The target, a bacterial rhodanese domain protein: MQPITKHQLKKMNEVEHEDFVLINVLPQDDFNKKHIRTSINIPYTKDNFAQLVELVAGSKERKIVVYCASFECNASPQAAEKLDEAGFKQVYDYEGGTKDWFEG

The starting design, a 75-residue minibinder: GEEEEEEEEEISEESRELLRRYLREFLERYRKKNPNIPREDAYNVAWYFVYDRARKAGRRPYSRKVVERDFDEMQ

A model of the two together, with the target as the first chain:
Amino acid sequence: MQPITKHQLKKMNEVEHEDFVLINVLPQDDFNKKHIRTSINIPYTKDNFAQLVELVAGSKERKIVVYCASFECNASPQAAEKLDEAGFKQVYDYEGGTKDWFEG
Amino acid sequence: GEEEEEEEEEISEESRELLRRYLREFLERYRKKNPNIPREDAYNVAWYFVYDRARKAGRRPYSRKVVERDFDEMQ
């Protein structure tokens, strides 16, 4: 897993048009309150988390960006570790999360 | 019940056919690889699959209501 910044994520999406999936790994209630518009919600605590991520990505070789609420949130690094252990090849952690996206 | 007014975007016949093509592709992958996934999870992933395909094709995203209706009809 590799950390990325808000600037790098915006560049991936808007300038380079990279093919990636953006995943909010928090519970649905947190996602519904506030999230990055282009993301899908898959809570990292689900028993089938890695299965669902592979399904949405189409393969383990696709770029995956995970995020949660803020720099203090541990959900996204734990989610990234689960995906690394499941054999995903390109896992990125947007550590700043929803707070950084809208405030920072 | 009496609360929501949603504006459904007008969908051309071509756009609806494309939506159903995306959903059929997803359902083939879902049924072949992951028959045990609960419906709510399958719908969530299907919606994103369609969203992602439409964005890459330069088309406007389909509404969740339209996607869910066709998803349910094709099951």

The site centered on a hydrophobic patch formed by the target's Leu52, Leu55 and Val56, all on a helix, together with Val21 and Ile40. Around it lay polar and charged target residues, including Asp19, Lys46, Asn48, Gln51 and Arg62. The binder met this surface with its first helix, a connecting loop and, most extensively, its second helix.

Every structure and every effect on binding described here was computed rather than measured. Each round made substitutions in the best design so far, the incumbent, and was judged against it.

Round 1 combined Asn34Met, Phe49Tyr, Tyr51Phe and Lys56Arg, and the variant showed a predicted gain in affinity. In the binder's loop, Met34 gave up a hydrogen bond to target Gln51 but spread across target Gln51, Glu54 and Leu55, as a flexible, greasy side chain can. On the second helix, Tyr49 reached target Val56, Phe51 had no stable partner, and Arg56 traded a salt bridge with target Asp19 for a hydrogen bond to the backbone of target His17. Better coverage of the patch may explain the gain, though the binder also shifted and no substitution was isolated. All four were carried forward.

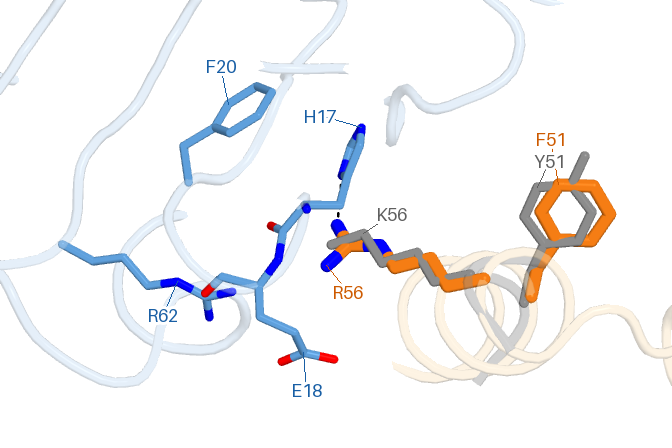
Lys56Arg and Tyr51Phe near target His17, Glu18, Phe20 and Arg62, with the old binder laid onto the new pose, old side chains gray, new ones orange and target residues blue. Throughout, dashed lines are the polar contacts of just the one model drawn; the text follows the consensus of the predictions, so the two can differ.

In round 2, Pro38Ser was predicted to be unfavorable for binding. The loop proline had only grazed target Asn48, and serine made no lasting contact. The binder moved, and its Arg29 lost hydrogen bonds to the backbone of target Leu55 and Val56. Proline's rigidity may have helped position the loop, and it was kept.

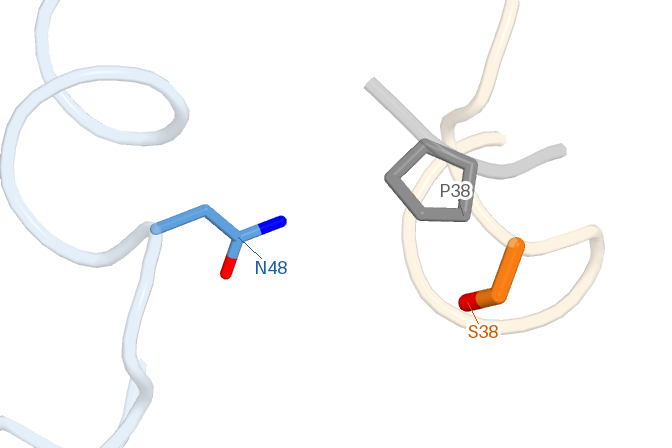
Pro38Ser beside target Asn48.

Round 3 brought Glu6Ile, Tyr30Ala and Val50Ala, which together were expected to favor complex formation. Binder positions 6 and 50 had no regular partner before or after, while Ala30, on the first helix, still rested against target Leu55. The binder resettled, bringing its Met34 onto target Leu52 and its Asn44 back to target Ile40 and Asn41. Removing the bulky ring perhaps allowed a better fit, but the credit belongs to the set, which became the incumbent.

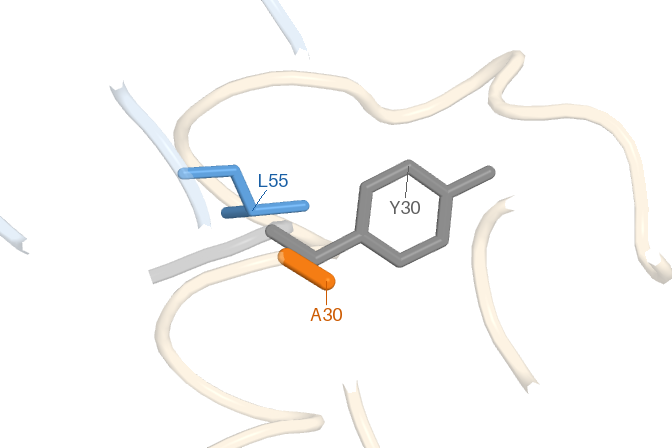
Tyr30Ala beside target Leu55.

Round 4 tried Pro61Tyr, and in silico, affinity declined relative to the incumbent. This loop proline had brushed target Arg37, whereas tyrosine found no partner. Binder Arg55 and Arg56 also lost their packing against target Thr38 and Asp19, respectively, suggesting that the proline supported the nearby end of the second helix. The substitution was dropped.

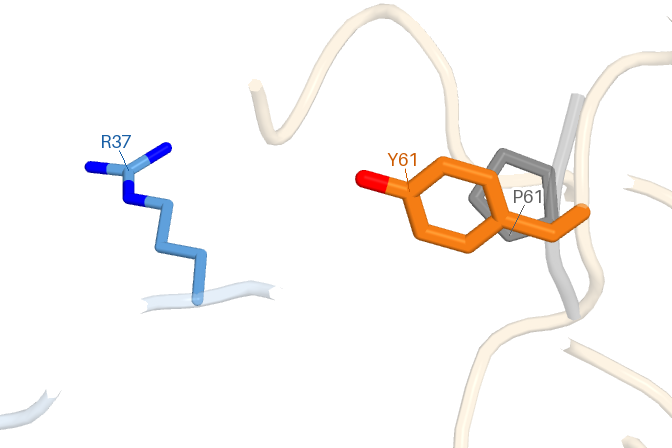
Pro61Tyr beside target Arg37.

The round 5 variant, with Arg29Leu, Ala30Leu, Asp41Gln and Arg56Gln, was predicted to bind far worse than the incumbent. On the second helix, the glutamines removed the salt bridges from binder Asp41 to target Lys46 and from binder Arg56 to target Asp19. Hydrogen bonds to target Asn48 and the backbone of target Leu55 also disappeared, and binder Leu30 barely reached the patch as the pose changed. Losing so much polar pairing was a plausible cause, and nothing was kept.

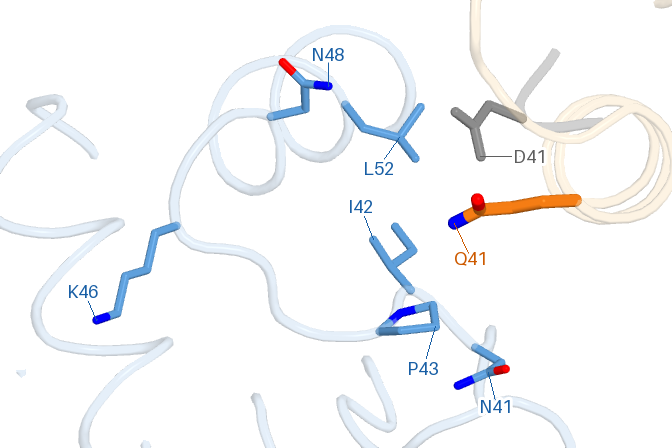
Asp41Gln among target residues including Lys46, Asn48 and Leu52.

Introducing Val45Thr in round 6 gave tighter modelled binding. On the second helix, valine had touched target Leu55 and Val56, while the similarly sized but more polar threonine kept only Leu55. The binder shifted so that its Lys33 formed a salt bridge with target Glu54, its Arg29 hydrogen-bonded to the backbone of target Gly58, and its Tyr48 met target Asn41. Other contacts were lost, but the new seating may have been the better trade. Thr45 joined the incumbent.

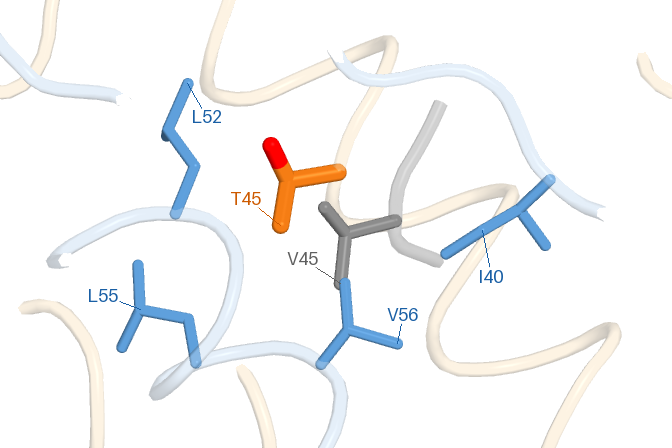
Val45Thr with target Ile40, Leu52, Leu55 and Val56.

Round 7 set Arg53Val against the target, with a computed loss in affinity. From the second helix, arginine had donated a hydrogen bond to the backbone of target Val56, which valine's short, nonpolar side chain could not do. That bond apparently outweighed any repulsion from nearby target Arg62, and the arginine stayed.

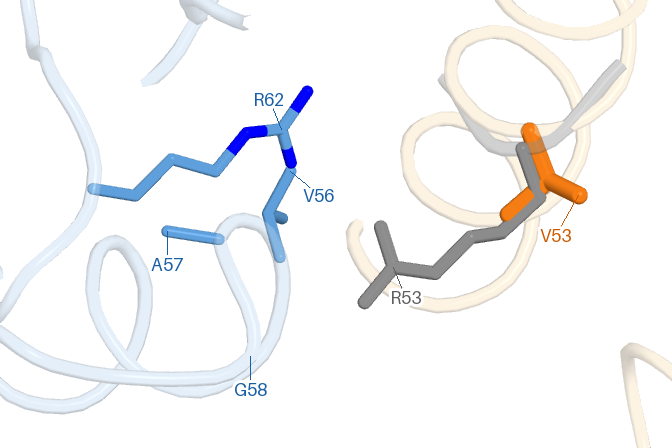
Arg53Val near target Val56, Ala57, Gly58 and Arg62.

In round 8, Glu13Pro, Asp41Gln, Tyr49Phe and Phe51Ala were predicted to be strongly unfavorable for binding. Binder Gln41 held the hydrogen bond to target Asn48 but lost the salt bridge to target Lys46. Binder Phe51 had by now settled onto target Thr38 and Ile40, and alanine gave up that packing. Binder Phe49 still touched target Val56, while Pro13, outside the interface, could have strained the first helix. The set was discarded.

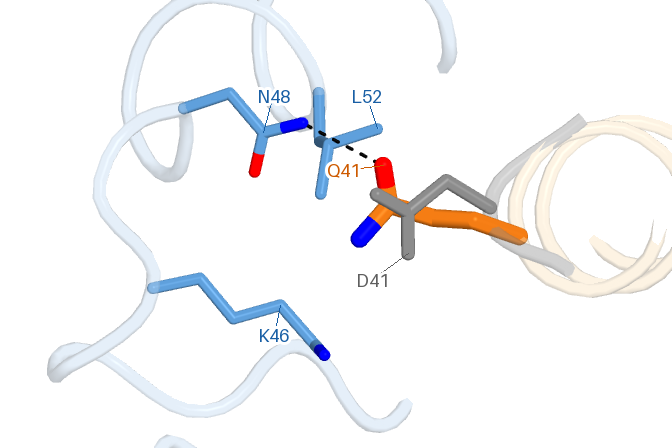
Asp41Gln with target Lys46, Asn48 and Leu52.

Round 9 grouped Pro38Ser, Phe51Ala and Arg53Lys, a combination expected to disfavor complex formation. Serine lost the loop's light touch on target Asn48, and alanine again left target Thr38 and Ile40. Lysine preserved the positive charge but not the bond to the backbone of target Val56, hinting that arginine's reach mattered. The incumbent stood.

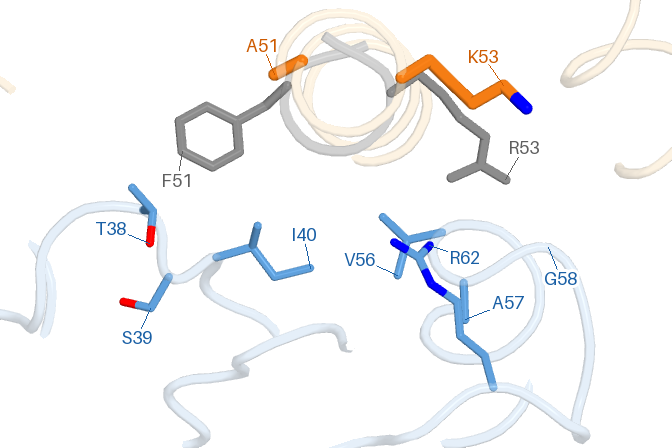
Arg53Lys and Phe51Ala with target residues including Thr38, Ile40, Val56 and Arg62.

Round 10 tested Met34Val, Asp41Gln, Phe51Asn and Arg56Trp, and computed affinity fell steeply relative to the incumbent. The shorter binder Val34 retained target Gln51 and Leu55 but no longer reached target Asn48 or Leu52, and binder Asn51 lost the ring's packing. Glutamine and tryptophan still lay against target Lys46 and Asp19, respectively, but neither could form a salt bridge. Any of these losses could have contributed, and none of the substitutions was retained.

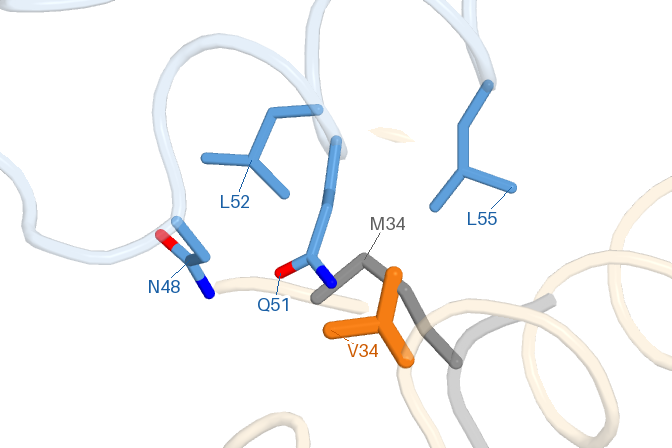
Met34Val with target Asn48, Gln51, Leu52 and Leu55.

With Glu2Leu, Thr45Val, Tyr49Thr and Arg56Gln, the round 11 variant was predicted to bind worse than the incumbent. Binder position 2 stayed unengaged, and Val45 regained target Val56 while binder Thr49 lost it. Binder Gln56 offered target Asp19 a hydrogen bond in place of a salt bridge. The pose moved too, and undoing round 6 probably accounted for part of the decline. The variant was set aside.

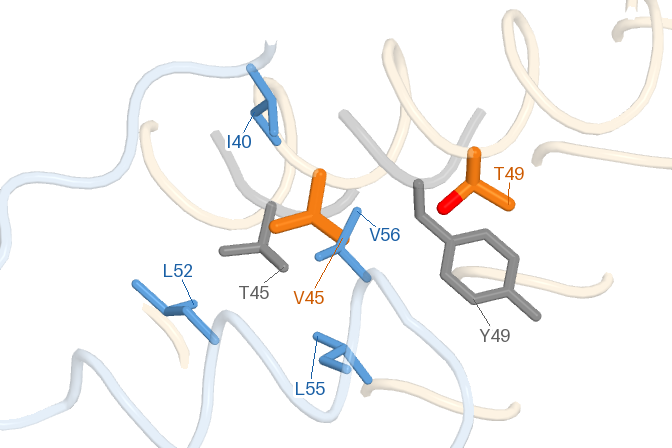
Thr45Val and Tyr49Thr with target Ile40, Leu52, Leu55 and Val56.

Introducing Thr45Ser in round 12 left modelled binding about steady. Serine only skimmed target Leu52, Leu55 and Val56, while binder Tyr48 picked up packing on target Val56. Since serine matched threonine and threonine had beaten valine, a small hydroxyl-bearing residue seemed to suit this position, although no hydrogen bond to the target explained why. Threonine remained.

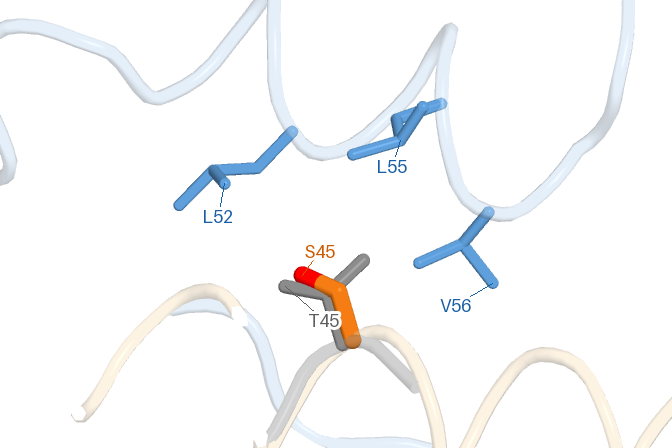
Thr45Ser with target Leu52, Leu55 and Val56.

Round 13 tried Asp41His alone and returned a large predicted loss in affinity. Histidine hydrogen-bonded to target Lys46 and Asn48, but the salt bridge and the packing on target Leu52 were gone, as was binder Tyr49's contact with target Val56. Hydrogen bonding seemed a poor replacement for a negative charge beside the lysine, which also fit every variant containing Asp41Gln. Aspartate was kept.

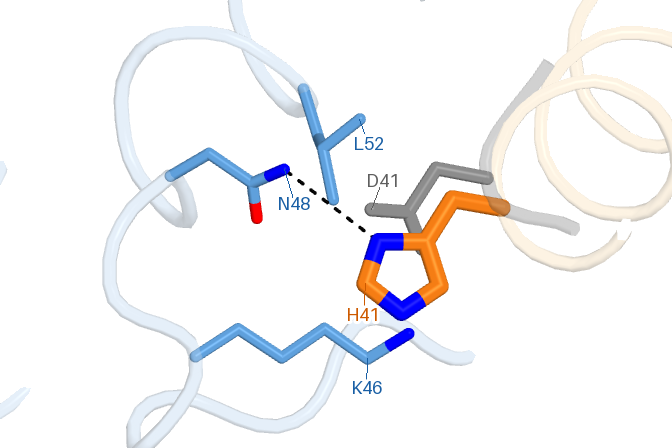
Asp41His with target Lys46, Asn48 and Leu52.

In round 14, Glu3Gly, Lys33Gln, Tyr48Val and Arg53Trp were computed to be highly unfavorable for binding. The first two removed salt bridges to target Arg37 and Glu54. Binder Val48 held target Ile40 but not Asn41, and tryptophan lost the bond to the backbone of target Val56. With losses spread across the interface, no single cause could be assigned, and the incumbent was unchanged.

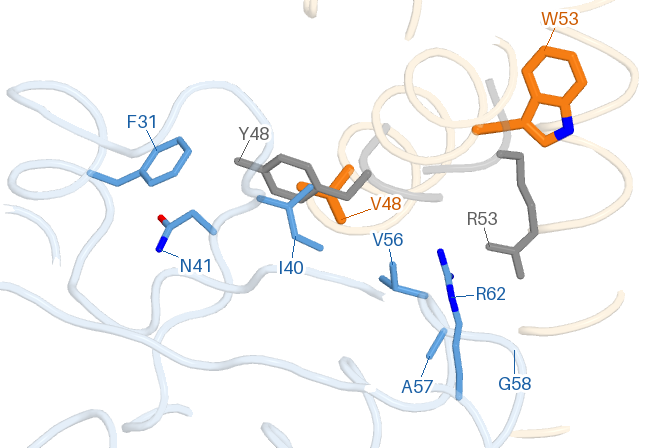
Tyr48Val and Arg53Trp with target residues including Ile40, Asn41, Val56 and Arg62.

Round 15's Asp52Tyr was expected to disfavor complex formation. On the second helix, tyrosine gained packing against target Val21 but reduced the salt bridge with target Arg62 to a hydrogen bond. Binder Arg53 also let go of the target backbone. Aspartate, which stayed, may have offset the positive charge where binder Arg53 and Arg56 approached target Arg62.

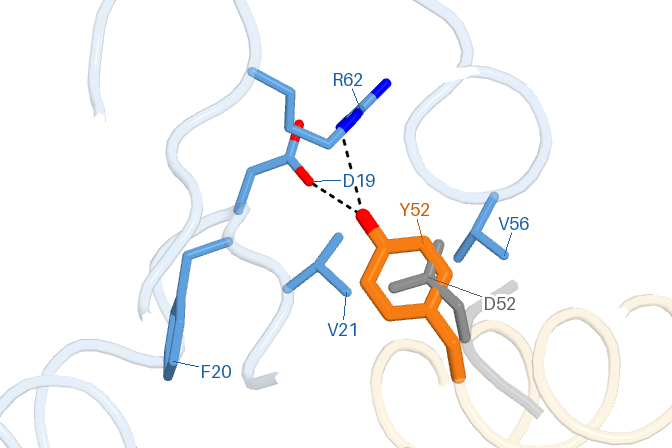
Asp52Tyr with target residues including Asp19, Val21 and Arg62.

Round 16 made Arg29Tyr, and in silico, affinity was on par with the incumbent. From the first helix, tyrosine preserved the hydrogen bond to the backbone of target Gly58, added another to target Glu54, and lay against target Leu55 and Gly58. The extra contacts brought no clear benefit, so arginine remained.

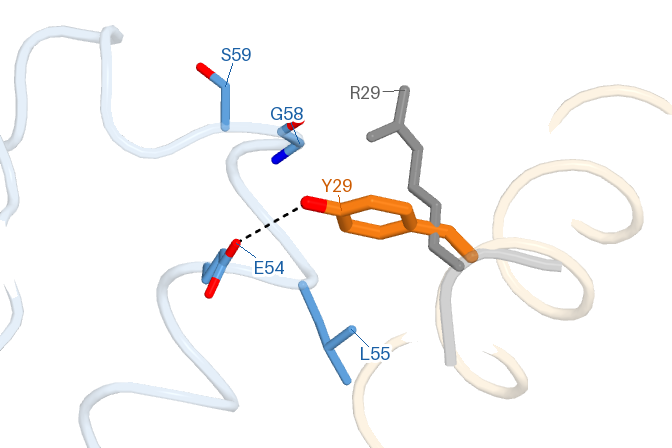
Arg29Tyr with target Glu54, Leu55, Gly58 and Ser59.

In round 17, Tyr49Phe was predicted to bind about the same as the incumbent. Either ring rested on target Val56, suggesting that the hydroxyl was dispensable and that this substitution had contributed little to the drop in round 8. Tyrosine stayed.

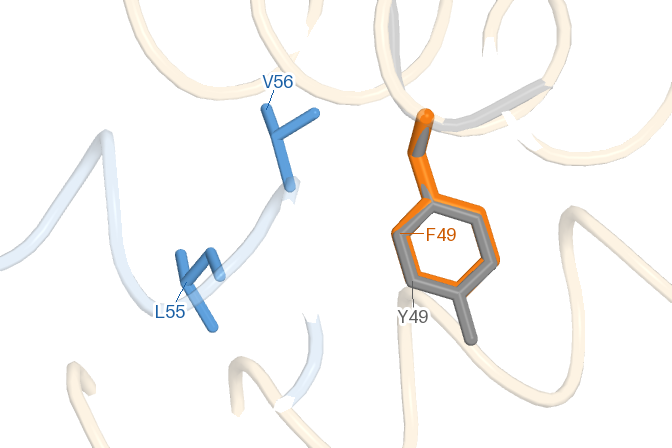
Tyr49Phe with target Leu55 and Val56.

The best design overall came from round 6 and carried Glu6Ile, Tyr30Ala, Asn34Met, Val45Thr, Phe49Tyr, Val50Ala, Tyr51Phe and Lys56Arg. It was predicted to bind far better than the starting design, with a confidently modelled interface.

Its sequence: GEEEEIEEEEISEESRELLRRYLREFLERARKKMPNIPREDAYNTAWYYAFDRARRAGRRPYSRKVVERDFDEMQ

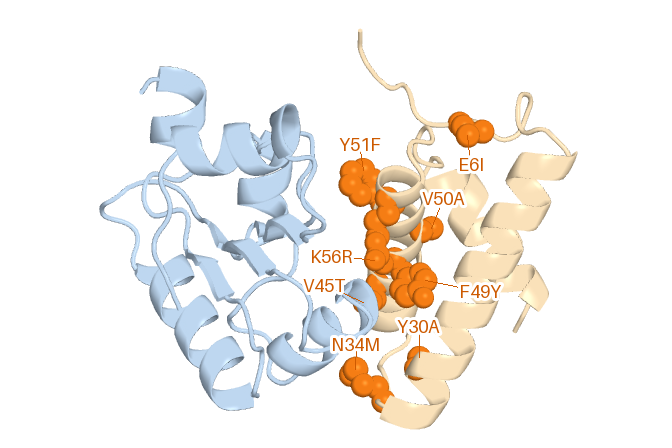
The final complex, with the target pale blue, the binder pale orange and side chains that differ from the start as orange spheres.

For this target, the predictions favor hydrophobic coverage bordered by matched charges. The clearest preference is for binder Asp41 opposite target Lys46 and Asn48, since every variant replacing it fared far worse. Single substitutions also support binder Asp52 against target Arg62 and binder Arg53 reaching the backbone of target Val56. The salt bridges from binder Glu3, Lys33 and Arg56 to target Arg37, Glu54 and Asp19 look useful, though they were only changed in groups.

For packing, the favored design places binder Phe26 and the long, flexible Met34 on the target helix, a ring at binder position 49 on target Val56, and the aromatic binder Tyr48 and Phe51 around target Ile40. Binder position 45 does best with a small threonine or serine, while position 29 accepts arginine or tyrosine. The predictions argue against replacing the binder's loop prolines at 38 and 61, shrinking its rings at 48, 49 and 51 (tested only in combinations), or giving up a salt bridge for a neutral hydrogen bond or extra packing.